# Editing a minibinder against a HAD domain

A tryptophan sits on a helix of the target, a HAD domain-containing protein from Chitinibacteraceae, beside loops rich in acidic residues. A 64-residue minibinder lays its second helix across this site, with its first helix at the edge. All structures and binding outcomes here are predicted, not measured.

Target sequence: MDPKSSIFIYLDFDGVLHQDGEPAIDENGRLCKNPNLFCWLDDLQHVLNDFEDVRIIVSSDWRRLFEDETLIRLLGNVGSRFSGVVECTNSERYVEILQDASNRKIIYWLAIDDHESIEVAAPSDERLIFCRPDKGIGELAKQEELKQKIRALQKKIQSP

Starting binder: MSEEEKEEKKLEIRREAVEEIAEFIRKVLENSEGLDEEDYIELAYFINQRRKKMLRRFKEVEEL

A model of the two together, with the target as the first chain:
Amino acid sequence: MDPKSSIFIYLDFDGVLHQDGEPAIDENGRLCKNPNLFCWLDDLQHVLNDFEDVRIIVSSDWRRLFEDETLIRLLGNVGSRFSGVVECTNSERYVEILQDASNRKIIYWLAIDDHESIEVAAPSDERLIFCRPDKGIGELAKQEELKQKIRALQKKIQSP
Amino acid sequence: MSEEEKEEKKLEIRREAVEEIAEFIRKVLENSEGLDEEDYIELAYFINQRRKKMLRRFKEVEEL
């Protein structure tokens, strides 16, 4: 796949694919399962089904804890779009994404994230899709925003 | 608040955050007879959520 002709999504997990929260230990000392982990993954899949040439780079802190194989498995039906992870640095999320896109020489990308640095920058950078942490990509307006922005990038690729 | 008091407050907040995470991890290890893949996924969620909370608290202190 030619990275100059592909559209890349820098994808966060927490606050995007599921709500932020607090895991707990039950009375028996076992970790309580959160039945809502990745509950909005199907919404992302639905949006992306119309777009074959969209790839995913994981920007989530989950990349600090799992190897690529596990991240691909967690991404389920969109895992075939996996193209790597953002290199871990001490920078804020927006800066990490900018540096990664520059290092990879990616021209056409979007970021879906709930981090404060994305929220602050989104009014000035149309590549950024800020999600509310309690609604994530499950919010219909964000799904529509993603579709519109992917289509806009496809137009740019067709008319360079 | 003096600069010395601000610095002492920052150290206290950092220590409390580390102790909170360590205590949670210790409880999981003491009460688990074995961790399966689902347990590791829930633990990753916990670690990332606690990291997020800790970083937000540090930012709030720096704005003092």

Each variant is built on and compared with the working design, the best so far, which begins as the starting binder.

## F46W/K52H

Set against the working design, F46W/K52H is predicted to bind less well. On the second helix, F46 packs on target P23, while K52 forms salt bridges with target D20 and D114. The variant has no reliable pose. Tryptophan adds bulk and histidine is mostly uncharged, so either could be responsible.

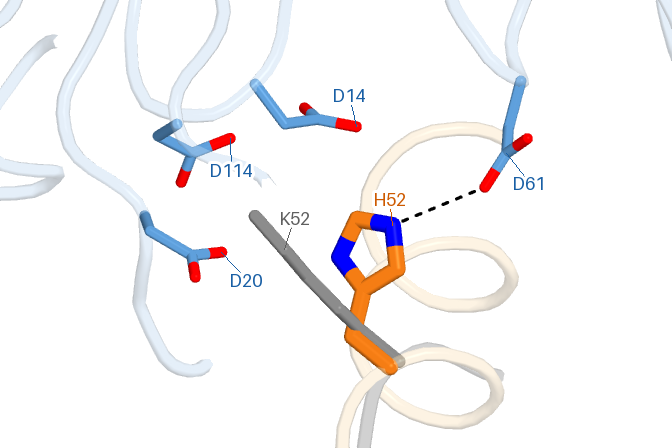
K52H near target D14, D20, D61 and D114, with the old side chain gray, the new one orange and target residues blue. Throughout, dashed lines are the polar contacts of just the one model drawn; some don't hold up in repeat predictions, and the text doesn't count them.

## Q49M

The model gives unaltered binding for Q49M. On the second helix, Q49 hydrogen-bonds to target D20 and the G21 backbone. Methionine instead packs against target D14, D20 and P23, apparently an even trade. Glutamine stays.

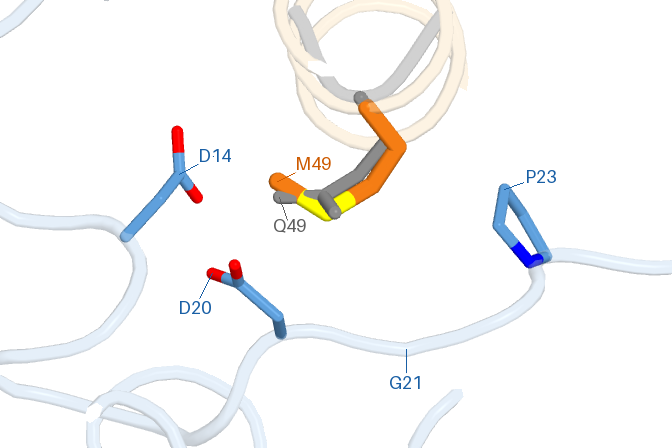
Q49M near target D14, D20, G21 and P23.

## E38M

The predicted effect of E38M on binding is negative. Early in the second helix, E38 packs against target K33 and pairs with its charge. Methionine keeps a long side chain but lacks the carboxylate, and the model cannot place the binder with confidence.

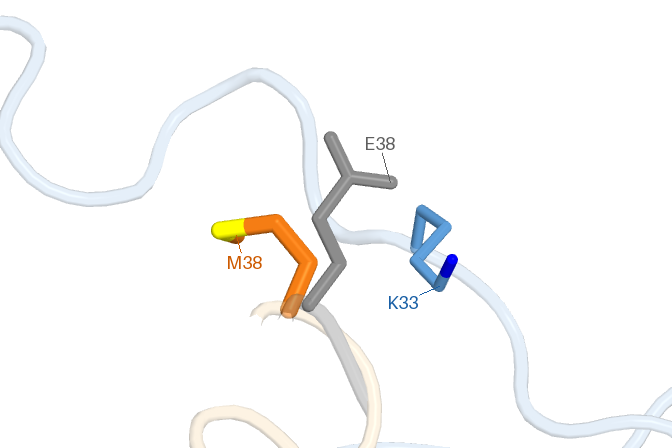
E38M near target K33.

## A44I

With A44I, predicted binding goes down. Binder A44 points from the second helix onto target W62 and F66. The isoleucine variant has no dependable pose, suggesting that these rings leave too little room for a branched side chain.

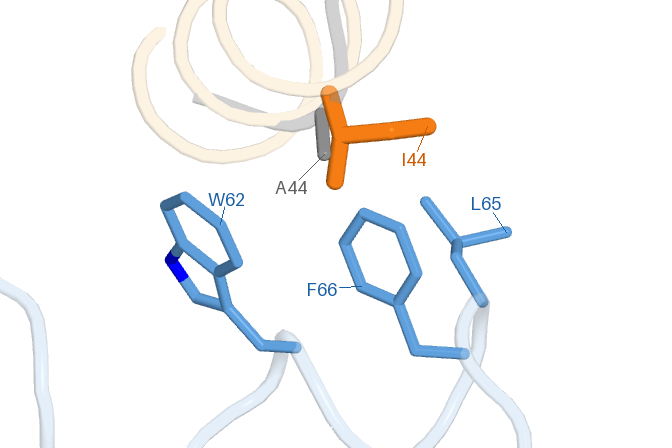
A44I near target W62, L65 and F66.

## K52D

Given K52D, the variant is expected to fall short of the working design in binding. Aspartate puts a negative charge where lysine pairs with target D20 and D114, and the pose becomes uncertain. Repulsion is plausible, and loss of the positive charge could also account for the earlier histidine result.

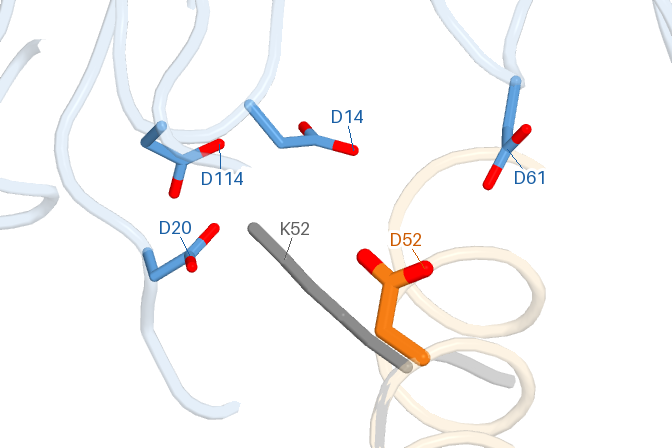
K52D near target D14, D20, D61 and D114.

## G34A/R50Y

Compared with the working design, G34A/R50Y has inferior predicted binding. Binder G34 lies in the loop between the helices, with no steady target contact; R50, on the second helix, pairs with target E22. No clear pose emerges. Alanine may restrict the turn, or tyrosine may suit the acidic loop poorly; the effects cannot be separated.

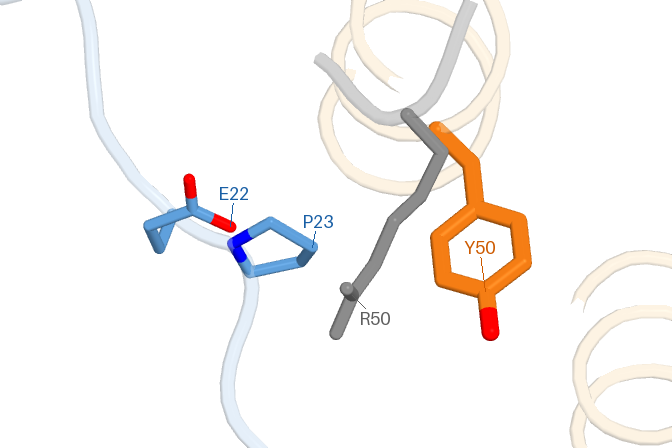
R50Y near target E22 and P23.

## E37R

For E37R, the model indicates impaired binding. Near the start of the second helix, E37 forms a salt bridge with target R73. The reversal would bring two arginines together, which may explain why the binder finds no convincing placement.

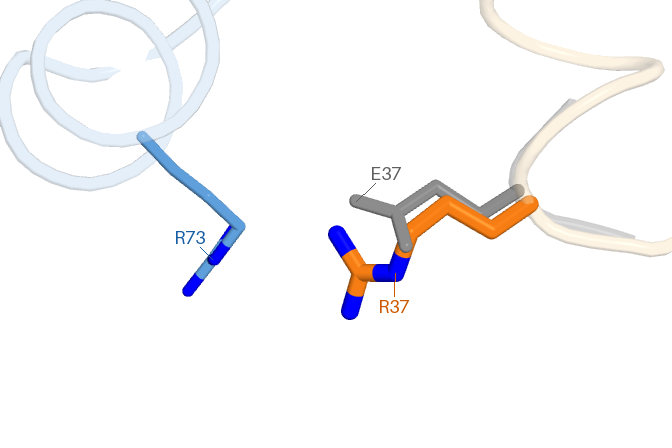
E37R near target R73.

## R50K

The computed effect of R50K on binding is neutral. Lysine keeps the charge but loses the salt bridge to target E22 and only grazes P23. Elsewhere, binder D39 pairs with target K33 as E38 stops packing there. The bridge from position 50 seems dispensable, but without a gain, arginine stays.

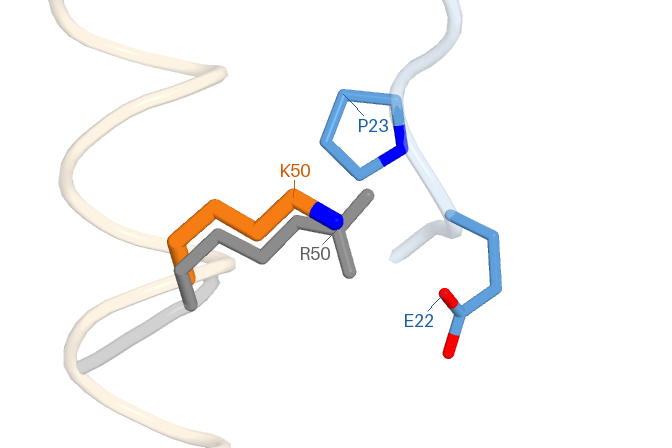
R50K near target E22 and P23.

## E38V

Binding is predicted to drop with E38V. Valine cannot reproduce glutamate's salt bridge to target K33, and its branched shape is less suited to a helix. As with methionine, the pose is unreliable, so neither hydrophobic replacement appears to fit here.

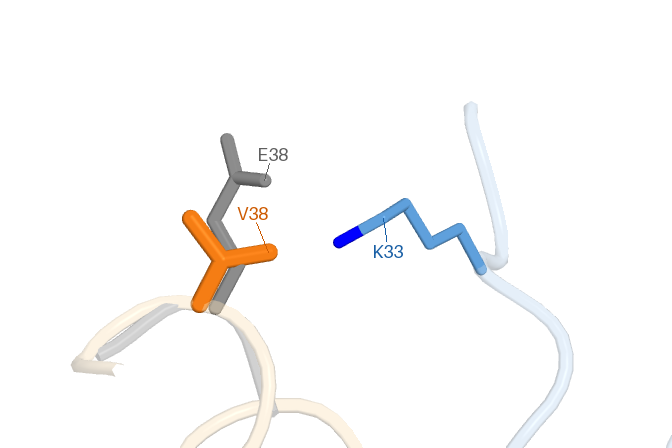
E38V near target K33.

## Q49N

Q49N is expected to equal the working design in binding. The shorter amide keeps the hydrogen bond to the target's G21 backbone and packs on P23, but gives up D20. Binder K53 gains a salt bridge to target E22 while K52 loses its bridge to D114. These changes seem to balance, and the edit is not kept.

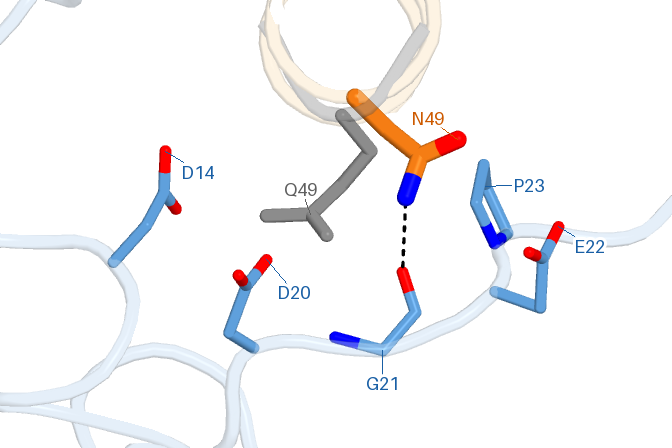
Q49N near target D14, D20, G21, E22 and P23.

## Q49Y

Set beside the working design, Q49Y is indistinguishable in predicted binding. Tyrosine trades glutamine's hydrogen bonds for packing on target G21 and E22, and binder R51 gains contact with target R64. Position 49 looks tolerant in this setting, and glutamine remains.

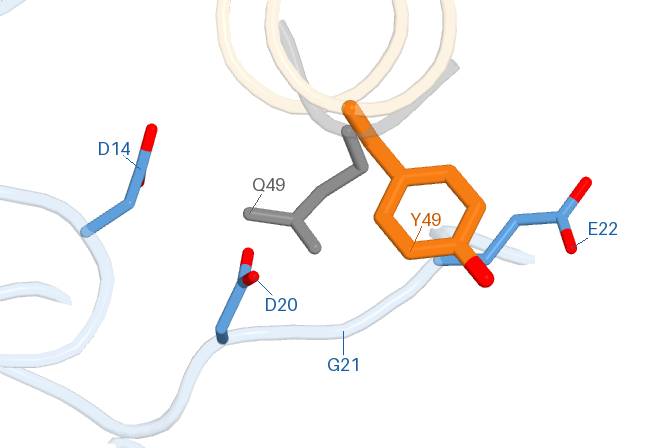
Q49Y near target D14, D20, G21 and E22.

## R50K/R51Y

The model reports impaired binding for R50K/R51Y. On the second helix, R51 pairs with target D61, despite lying near the like charge of R64. The variant lacks a trustworthy pose. Because R50K alone is neutral, suspicion falls on R51Y, which replaces that charge pairing with a bulky ring.

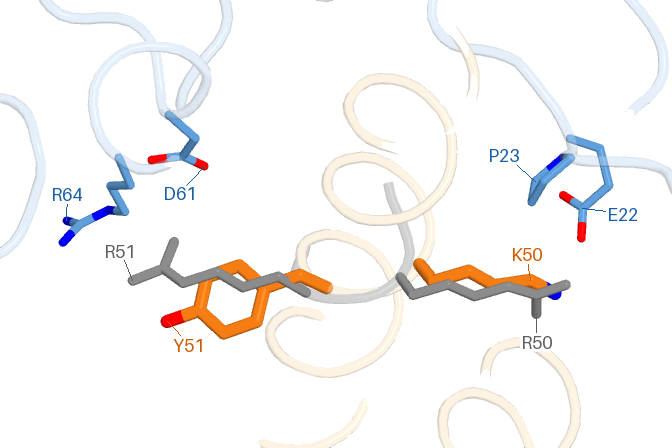
R51Y and R50K near target E22, P23, D61 and R64.

## N48M/R50L

The effect of N48M/R50L on modelled binding is negative. Midway along the second helix, N48 packs on target D61, while R50 pairs with target E22. Both edits put hydrophobic side chains beside acids, and the placement becomes doubtful. Neither can be singled out.

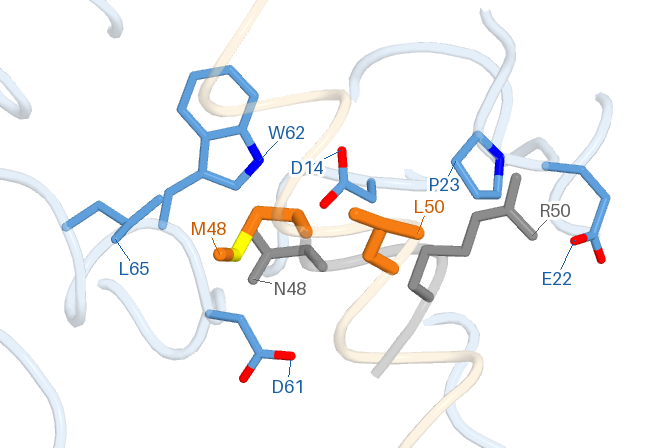
N48M and R50L near target D14, E22, P23, D61, W62 and L65.

## N48T

With N48T, predicted binding goes up sharply. Where asparagine only packs on target D61, threonine also packs on W62 and hydrogen-bonds to D14. Its methyl and hydroxyl groups seem to suit this junction of aromatic and acidic surfaces.

Other binder residues gain contacts too: D39 with target L31, Q49 through a hydrogen bond to target D14, and R51 by packing on target D61. N48T enters the working design.

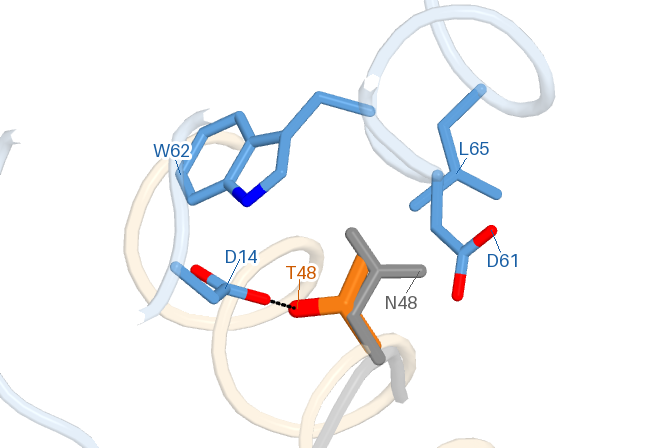
N48T near target D14, D61, W62 and L65.

## E42Q/K53R

Given E42Q/K53R, the variant is expected to surpass the working design in binding. On the second helix, E42 packs on target L31, K33 and N34 and hydrogen-bonds to N34. Glutamine, whose amide can donate a hydrogen bond, bonds instead to the target's A24 backbone and packs on P23, L31 and N34. Further along, R53 preserves lysine's salt bridge to target E22.

Both edits are carried forward, and neither can take the credit alone. Binder E38 loses its bridge to target K33, so that bridge may not explain the earlier losses at position 38.

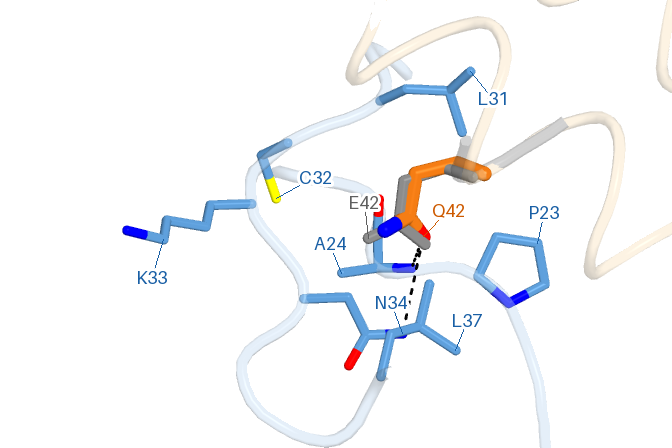
E42Q near target P23, A24, L31, C32, K33, N34 and L37.

## K27M

Against the new working design, K27M is predicted to bind far less well. On the first helix, K27 now just brushes target G29, whereas methionine packs on I25, G29 and L31. Binder F46 also reaches target L31, and K59 pairs with target E116. However, binder F24 loses target I25 and L31, and V28 loses L31. Methionine may displace better packing than it supplies.

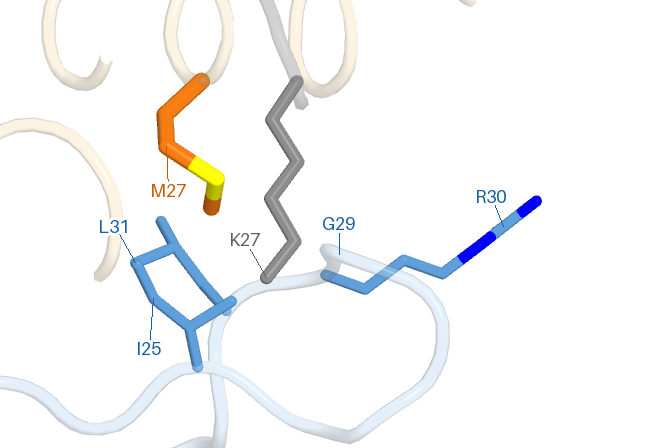
K27M near target I25, G29, R30 and L31.

## Q49M with N48T/E42Q/K53R

In this background, the model gives impaired binding for Q49M. Glutamine now hydrogen-bonds to target D14 as well as D20 and the G21 backbone; methionine only packs against these and P23. Binder T48 also loses a hydrogen bond to target W62, and Y45 replaces Q42 in packing on target N34. The once neutral edit probably costs more because glutamine now belongs to a larger polar network.

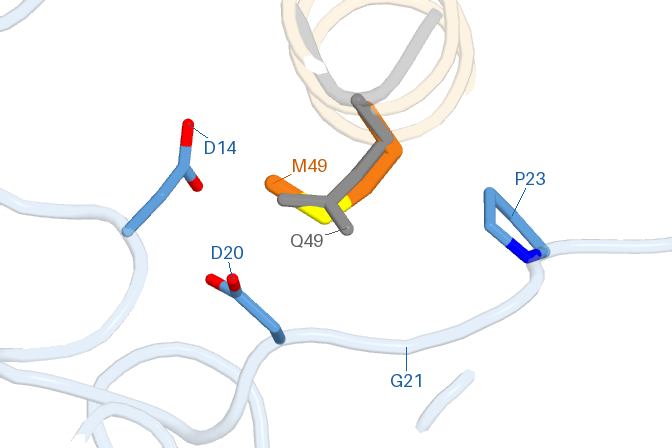
Q49M near target D14, D20, G21 and P23.

## Q49K

The predicted effect of Q49K on binding is strongly negative. Lysine might seem a natural partner for target D14 and D20, yet the variant has no credible pose. It may be unable to match glutamine's hydrogen-bond geometry, though no contacts are available to confirm this.

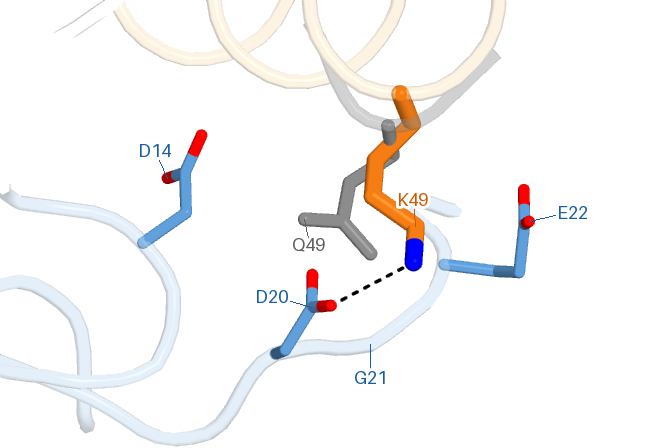
Q49K near target D14, D20, G21 and E22.

## Q49T/R53E

With Q49T/R53E, computed binding falls steeply. Threonine loses glutamine's hydrogen bonds and only skims target D20, G21 and P23. Glutamate at 53 gives up the salt bridge to target E22 and makes no lasting contact. Binder Q42 and Y45 also lose packing on target N34 and H18, respectively. Shorter reach and reversed charge could both contribute.

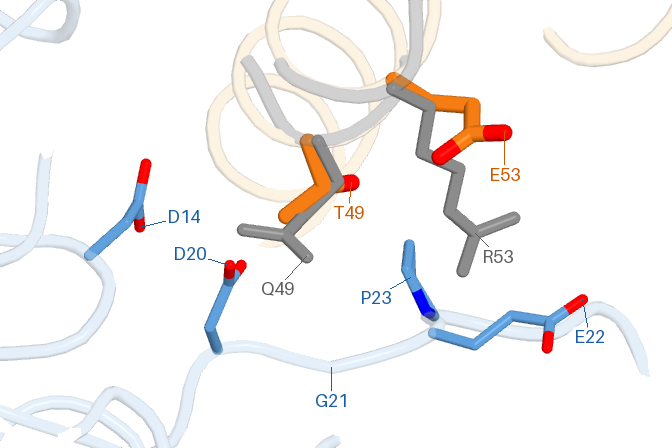
Q49T and R53E near target D14, D20, G21, E22 and P23.

## What the target asks of a binder

The best design carries E42Q/N48T/K53R. It has a confidently modelled interface and is predicted to bind far better than the starting binder.

Final sequence: MSEEEKEEKKLEIRREAVEEIAEFIRKVLENSEGLDEEDYIQLAYFITQRRKRMLRRFKEVEEL

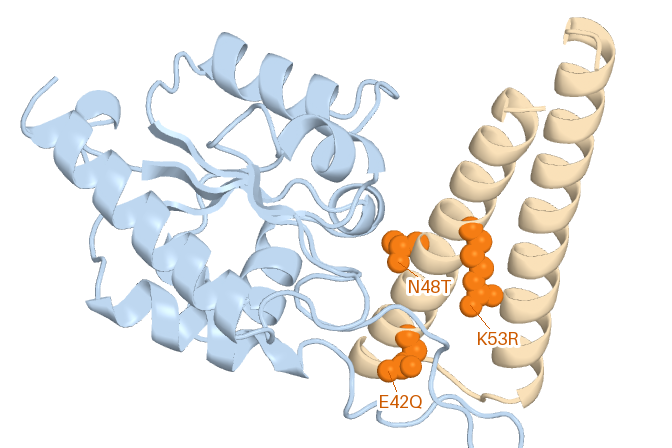
The final complex, with the target pale blue, the binder pale orange and side chains that differ from the start as orange spheres.

The predictions favor close packing around target W62, supplied by binder I41, a small A44, Y45 and T48. The never-edited Y45 also packs along the target's H18 to P23 loop and bonds to its backbone. Threonine at 48 gives the clearest gain, and alongside it glutamine is preferred at 49, with both bonding to target D14. Glutamine at 42 and arginine at 53 are favored as a pair.

Around this center, the models favor positive side chains at binder positions 51 to 53, facing target D61, D20, D114 and E22. Position 50 accepts arginine or lysine. Glutamate suits 37, opposite target R73, and is preferred to hydrophobic residues at 38. Binder F24 and V28 supply hydrophobic cover for target L31.

The predictions argue against bulk at 44, charge reversal at 37 or 52, methionine at 27 and lysine at 49. Added packing or a complementary charge appears useful only if the neighboring contacts survive.